# Mutating a minibinder against a putative pre-16S rRNA nuclease

The target is a putative pre-16S rRNA nuclease from Rickettsiales, possibly just one domain of it.

Target sequence: MIVNTLQEFYCFFQKGKIILAIDYGSKKIGLALSDPNFTLSMPYKLLNDESEKNKVSQIINIINEKNVCAIVIGMPFNMDGTQSSQHPTIMKFTNKILGQINIPIFFQDERLTSKNANNFLKSFNIKRKDRNKVDDLTAASMILETILNGYSQ

Starting binder: NIEETIEILINNIDSMSNDEAYDLLSGLSDEYDELEEALESGEISIEEVDYPEYSVLFQFAIKFGAGKSIDKEKLKRILDAYKLLQ

Folding the sequences together gives this model.
Amino acid sequence: MIVNTLQEFYCFFQKGKIILAIDYGSKKIGLALSDPNFTLSMPYKLLNDESEKNKVSQIINIINEKNVCAIVIGMPFNMDGTQSSQHPTIMKFTNKILGQINIPIFFQDERLTSKNANNFLKSFNIKRKDRNKVDDLTAASMILETILNGYSQ
Amino acid sequence: NIEETIEILINNIDSMSNDEAYDLLSGLSDEYDELEEALESGEISIEEVDYPEYSVLFQFAIKFGAGKSIDKEKLKRILDAYKLLQ
């Protein structure tokens, strides 16, 4: 089911289980996992060069194998807060997951995530002219970090 | 290997000086930087990344960099996470 508020989403967190974050793209889908105590955001996989059907199948296998209890998916928004042109595509992808498994899914505003990611990298003095490959590997973990930072234990 | 290094840290962190602990942790942060440079240059591809190792090095680069306190509980959580990602 799609969960509309972050406060409601946190109610689905079950200690000892895992949160999965998804950075959706038509070519590449980035995945990150939490630890079972919801304190670490860990880059996990980049699904690349596979059909969307195969990518969804791999995600379902991960949900079952890693005991995932909730999913956060990055959602782009326009500057005025309206839905971006990518919204229908991400919803179609989300519905393919929900067609196979009943799990709470929350959409995280990526505008907030990109600002936090920039500050995050600067705090560790990471020096790169071009971070595209590292950004692909870490994008889902930045989404998840934003969720976990707001989680009260 | 990375698992053994974490276990050494966990078992010895209470008897180590802060300088000794930072030297070991900065070594792991340097490994992360080297991995990033290899990815950027194309020396390794994204498909060649060992994600459990990358994720652990990522945690050390961002959570245990210079000026951060070292926490045995966090080290144990990182080790458990490494095993989970396997």

Every structure and binding outcome here is computed rather than measured.

Round 1. Q: Should I prioritize Ile62Lys + Ala81Met when choosing which binders to make? A: No particular reason; predicted binding is about the same. In binder helix 3, Lys62 trades packing against target Phe120 and Phe124 for a salt bridge to Glu145. In helix 4, Met81 extends alanine's contact with target Met42 to Ser34 and Asp35. Gains and losses may cancel. The parent, meaning the best design so far, changes only when a variant beats it.

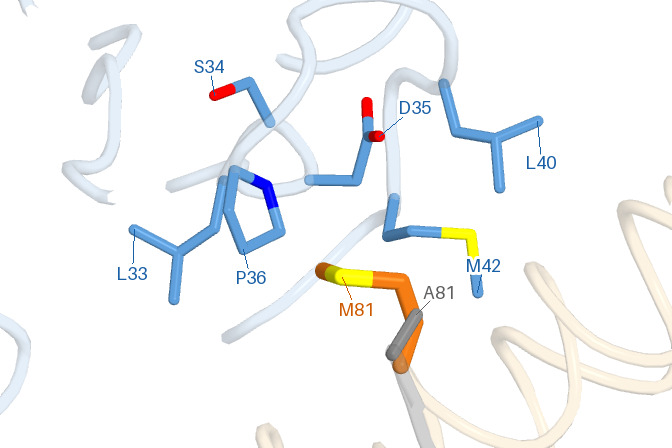
Ala81Met near target Ser34, Asp35 and Met42, with the old side chain gray, the new one orange and target residues blue. Only one of the repeated predictions is pictured each time, with dashes for its possible hydrogen bonds; the text follows the consensus of the predictions, so the two can differ.

Round 2. Q: What is the expected affinity change for Ile62Lys + Leu85Gln? A: A large decrease, with no reliable bound structure. The parent's Leu85, at the end of helix 4, rests on target Leu33, Met42 and Tyr44. Polar glutamine plausibly suits that greasy patch poorly, though Ile62's aromatic contacts are also at stake.

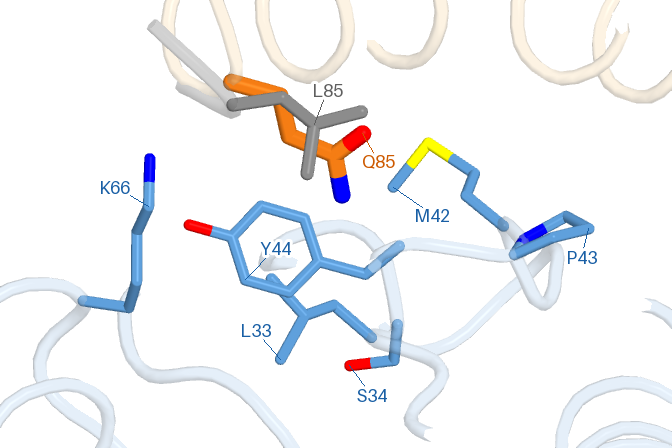
Leu85Gln near target Leu33, Met42 and Tyr44.

Round 3. Q: Following Phe58Ile + Gln59Ile, how does the binder compare with the parent? A: It is predicted to bind far worse, and its placement is uncertain. In the parent's helix 3, Phe58 touches target Pro43, Phe120, Thr138 and Met142, while Gln59 hydrogen-bonds to the Ser41 backbone. Isoleucine offers neither the ring's reach nor that bond.

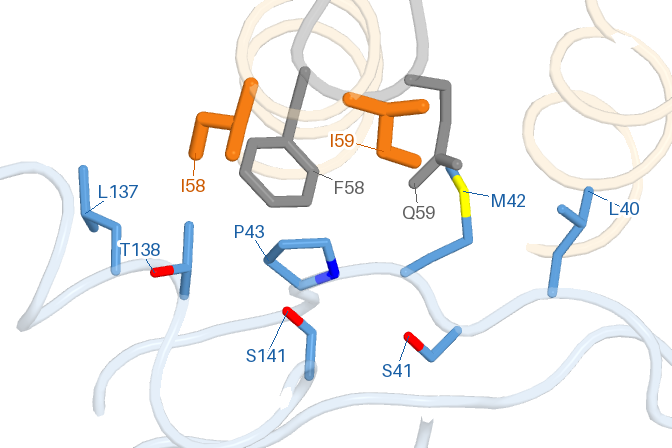
Phe58Ile + Gln59Ile near target Ser41, Pro43 and Thr138.

Round 4. Q: Should I prioritize Phe58Tyr + Ile62Lys + Leu85Gln? A: No; predicted binding falls sharply, and no dependable complex emerges. Tyrosine keeps the ring at binder position 58, but the other two mutations already fared badly together, so this says little about it.

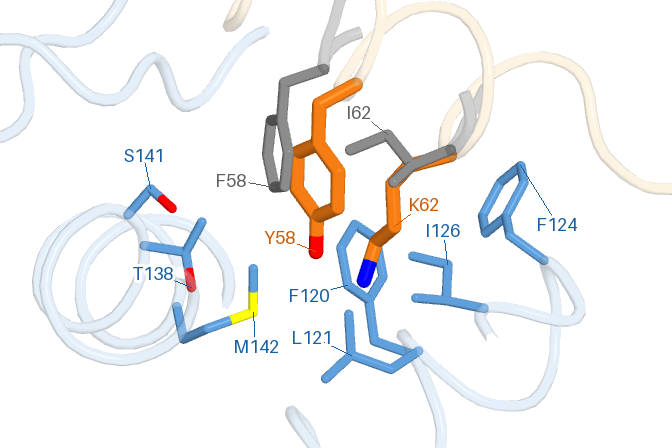
Phe58Tyr + Ile62Lys overlaid on the parent's pose, near target Phe120, Phe124 and Met142.

Round 5. Q: What affinity change is expected for Glu40Lys + Tyr51Trp + Leu85Pro? A: A large decrease, without a trustworthy pose. The parent's Glu40, in helix 2, only grazes target Asp130 and Lys133, while Tyr51, in helix 3, lies against Tyr44, Lys45 and Leu137. Tryptophan might crowd that site, and proline may distort helix 4 and give up Leu85's packing.

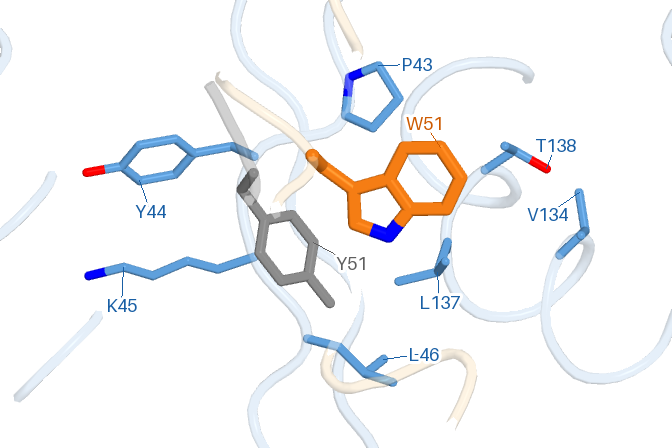
Tyr51Trp overlaid on the parent's pose, near target Tyr44, Lys45 and Leu137.

Round 6. Q: How does Tyr51Phe + Arg77Lys compare with the parent? A: It is predicted to bind comparably. Binder Phe51 loses tyrosine's hydrogen bond to the target Leu46 backbone but packs along Pro43 through Leu46 and against Leu137, suggesting the hydroxyl is dispensable. In helix 4, Lys77, like arginine, only brushes the target.

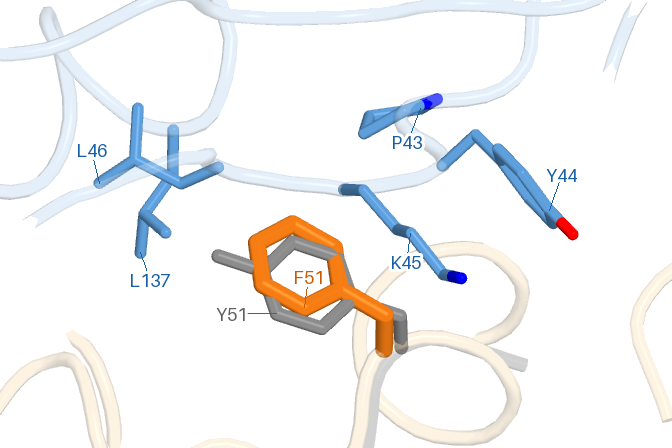
Tyr51Phe near target Pro43, Tyr44, Leu46 and Leu137.

Round 7. Q: Should I prioritize Ile46Glu + Tyr51Met? A: Yes; predicted binding rises, making this the new parent. In a binder loop, Glu46 keeps isoleucine's contacts with target Leu46 and Lys133 and adds a salt bridge to Lys28, despite approaching negatively charged Asp136. Flexible Met51 gives up tyrosine's hydrogen bond but fits against target Pro43, Tyr44 and Leu137. Either mutation could be responsible.

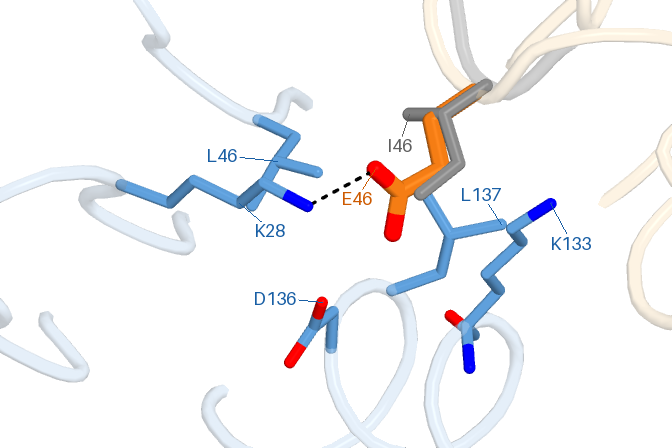
Ile46Glu near target Lys28, Lys133 and Asp136.

Round 8. Q: What is the expected affinity change for Tyr32Ile + Tyr54Leu + Ser55Met? A: A large decrease, with no convincing docked structure. The parent's Tyr32, in helix 2, touches target Phe124. In helix 3, Tyr54 covers target Pro43, Leu137 and Thr138, and Ser55 hydrogen-bonds to the Pro43 backbone. Removing two rings and enlarging that serine probably spoils the fit.

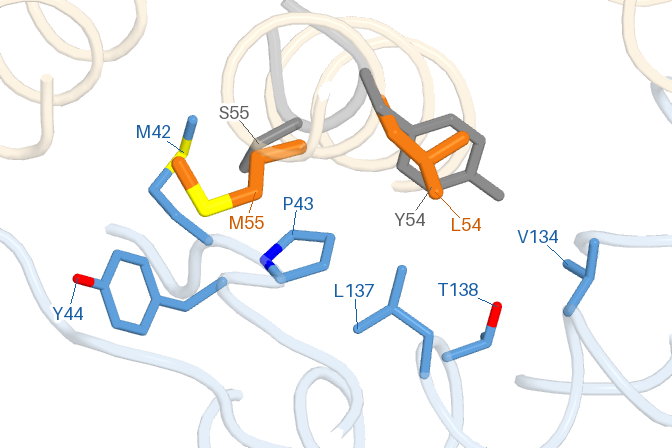
Tyr54Leu + Ser55Met near target Pro43, Leu137 and Thr138.

Round 9. Q: After Lys63Glu + Arg77Asn + Ile78Asp, how does the binder compare with the parent? A: It is predicted to bind far worse, with no reliable pose. The parent's Lys63, in helix 3, pairs with target Glu145, which glutamate would repel. In helix 4, aspartate puts a charge where Ile78 meets hydrophobic target Leu40. Arg77 had little contact to lose.

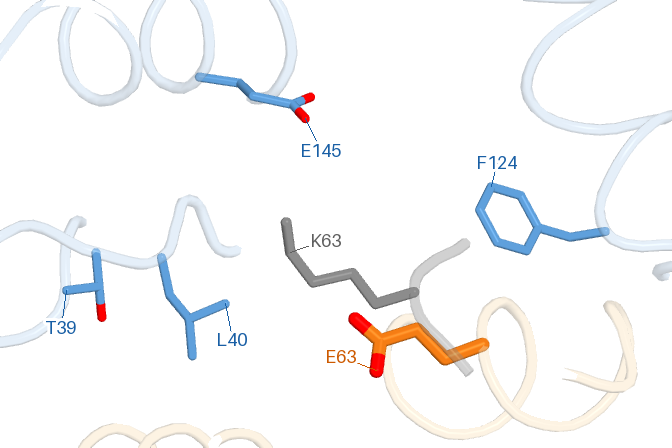
Lys63Glu near target Phe124 and Glu145.

Round 10. Q: Should I prioritize Phe58Tyr + Ala81Met? A: Yes; predicted binding improves, and both mutations carry forward. Binder Tyr58 stays on target Pro43 and Thr138 but loses Met142. Met81 again reaches beyond target Met42 to Ser34 and Asp35. Filling that space may help, but neither mutation is tested alone.

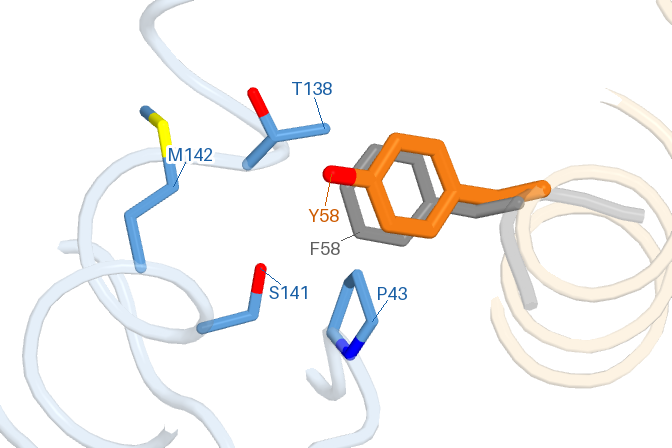
Phe58Tyr near target Pro43, Thr138 and Met142.

Round 11. Q: What affinity change is expected for Ile44Val + Ile62Lys + Leu85Gln? A: A large decrease, and the complex is poorly defined. In this parent, neither loop residue Ile44 nor Ile62 contacts the target consistently. Suspicion falls on binder Leu85, whose packing against target Met42 and Tyr44 is the only steady contact directly affected.

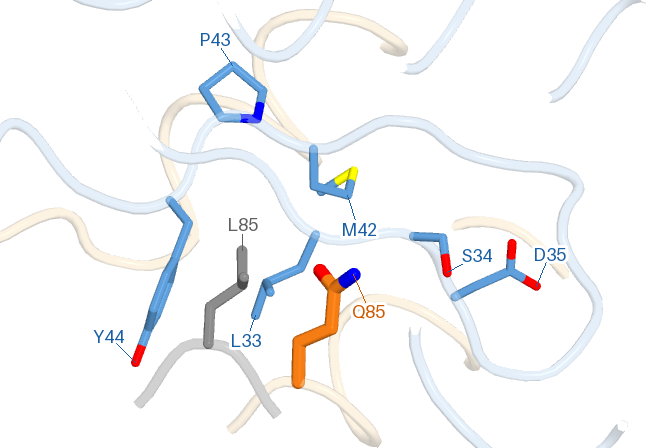
Leu85Gln overlaid on the parent's pose, near target Met42 and Tyr44.

Round 12. Q: How does Ile62Lys + Leu75Ile compare with the parent? A: It is predicted to bind far worse. Neither binder position 62 nor 75, in helix 4, touches the target steadily before or after. Binder Lys63 does lose its salt bridge to target Glu145, but the contacts do not explain why.

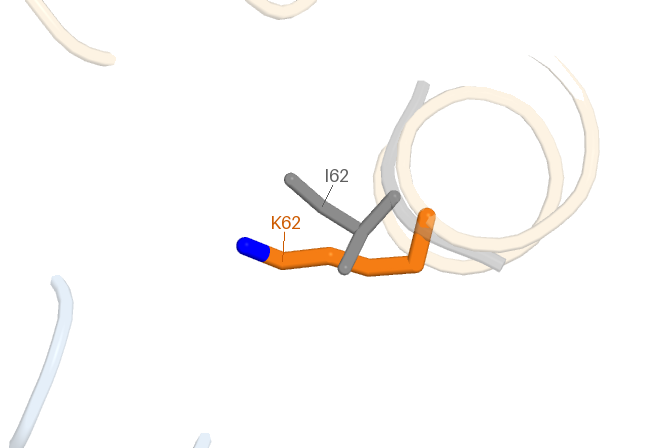
Ile62Lys, with no target residue close enough to draw.

Round 13. Q: Should I prioritize Ile62Lys + Leu85Gln on the current parent? A: No; predicted binding drops steeply. Binder Lys62 now reaches target Phe120, Phe124 and Glu145, but Lys63 loses its own bridge to Glu145. Binder Gln85 keeps target Tyr44 and loses Met42, while Glu40 lets go of target Lys133's backbone and Val134. The new contacts apparently cannot compensate.

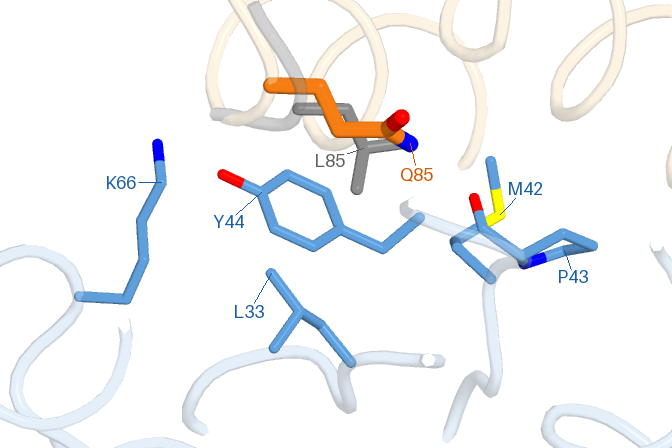
Leu85Gln near target Met42, Tyr44 and Lys66.

Round 14. Q: What is the expected affinity change for Glu34Lys + Leu85Gln? A: A large decrease. Binder position 34, in helix 2, makes no lasting target contact either way, while Gln85 again loses target Met42. Seeing this drop without Ile62Lys strengthens the case for leucine at 85, although the charge reversal could contribute.

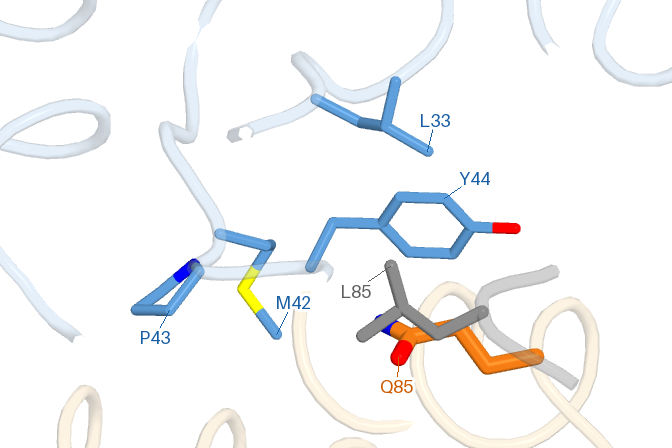
Leu85Gln near target Leu33, Met42 and Tyr44.

Round 15. Q: Following Gln59Met + Ile62Lys + Arg77Thr, how does the binder compare with the parent? A: It is predicted to bind better and becomes the parent. Binder Met59 gives up the hydrogen bond to target Ser41, keeps Met42 and adds Leu40. Thr77 settles against target Asp35 and Leu40, which arginine hardly engaged, and binder Lys74 and Ile78 also gain Leu40. Lys62 has no consistent contact. Burying that exposed target leucine plausibly outweighs the lost hydrogen bonds, including those from binder Glu40.

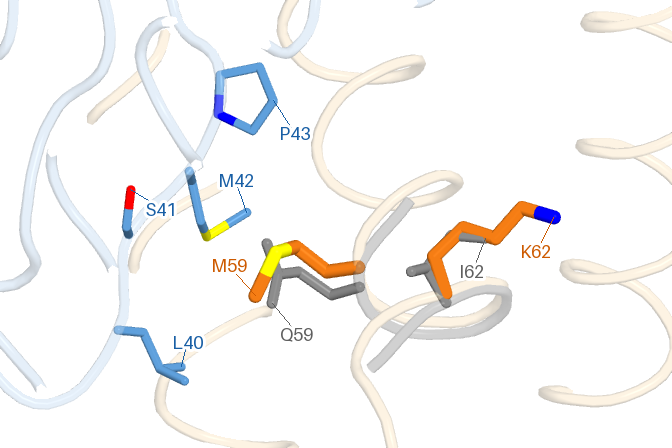
Gln59Met + Ile62Lys near target Leu40, Ser41 and Met42.

Round 16. Q: Should I prioritize Glu40Arg + Ser55Gly + Tyr58Gln? A: No; predicted binding falls. Binder Arg40 touches target Asp130, as glutamate did, without forming a salt bridge. Gly55 loses serine's hydrogen bond to target Pro43, and Gln58 leaves Pro43 and only skims Thr138. Thinner packing along helix 3 is the likely cost.

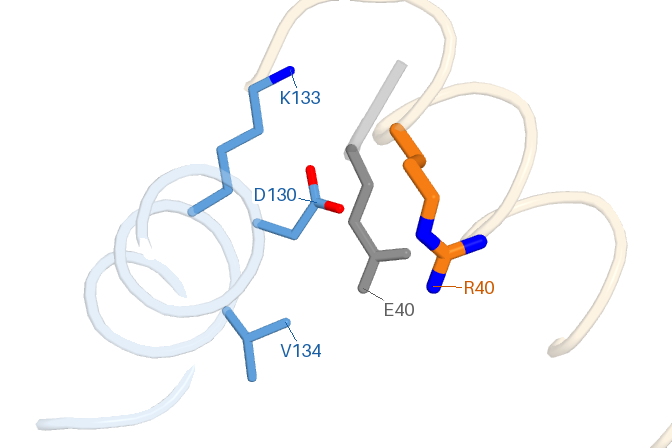
Glu40Arg near target Asp130, Lys133 and Val134.

Round 17. Q: What affinity change is expected for Leu39Met + Tyr54Arg? A: A large decrease, with no credible pose. The parent's Leu39, in helix 2, hydrogen-bonds to target Lys133 through its backbone, which methionine could also do. Arginine seems the likelier problem, replacing the ring against target Leu137 and Thr138 with a charged chain.

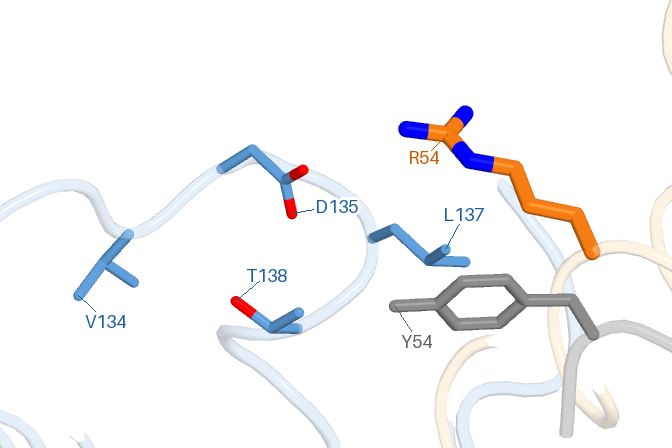
Tyr54Arg near target Leu137 and Thr138.

The best design comes from round 15 and carries Ile46Glu + Tyr51Met + Phe58Tyr + Gln59Met + Ile62Lys + Arg77Thr + Ala81Met. It is predicted to bind far better than the starting binder, with a confidently modelled interface.

Final binder: NIEETIEILINNIDSMSNDEAYDLLSGLSDEYDELEEALESGEISEEEVDMPEYSVLYMFAKKFGAGKSIDKEKLKTILDMYKLLQ

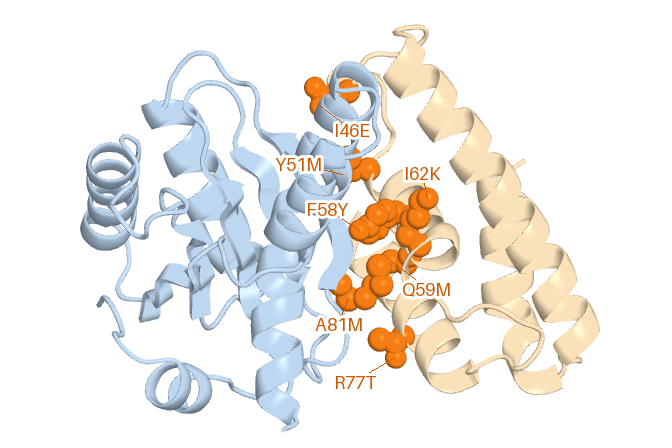
The final complex, with the target pale blue, the binder pale orange and side chains that differ from the start as orange spheres.

What does this target want? The predictions favor hydrophobic cover over its stretch from Leu40 to Tyr44 and the nearby helix bearing Leu137 and Thr138. On binder helix 3, that means methionine at 51 and 59, aromatic rings at 54 and 58, and a small, hydrogen-bonding serine at 55. On helix 4, it means threonine at 77, isoleucine at 78, methionine at 81 and leucine at 85. Around that core, the favored design pairs binder Glu46 with target Lys28 and binder Lys63 with target Glu145.

The predictions disfavor variants that put glutamine or proline at binder position 85, remove the rings at 54 or 58, or place acids at 63 and 78. Lys62 appears in better, similar and worse variants, so it earns no general recommendation. Because every round combines mutations, these preferences for individual positions remain inferences.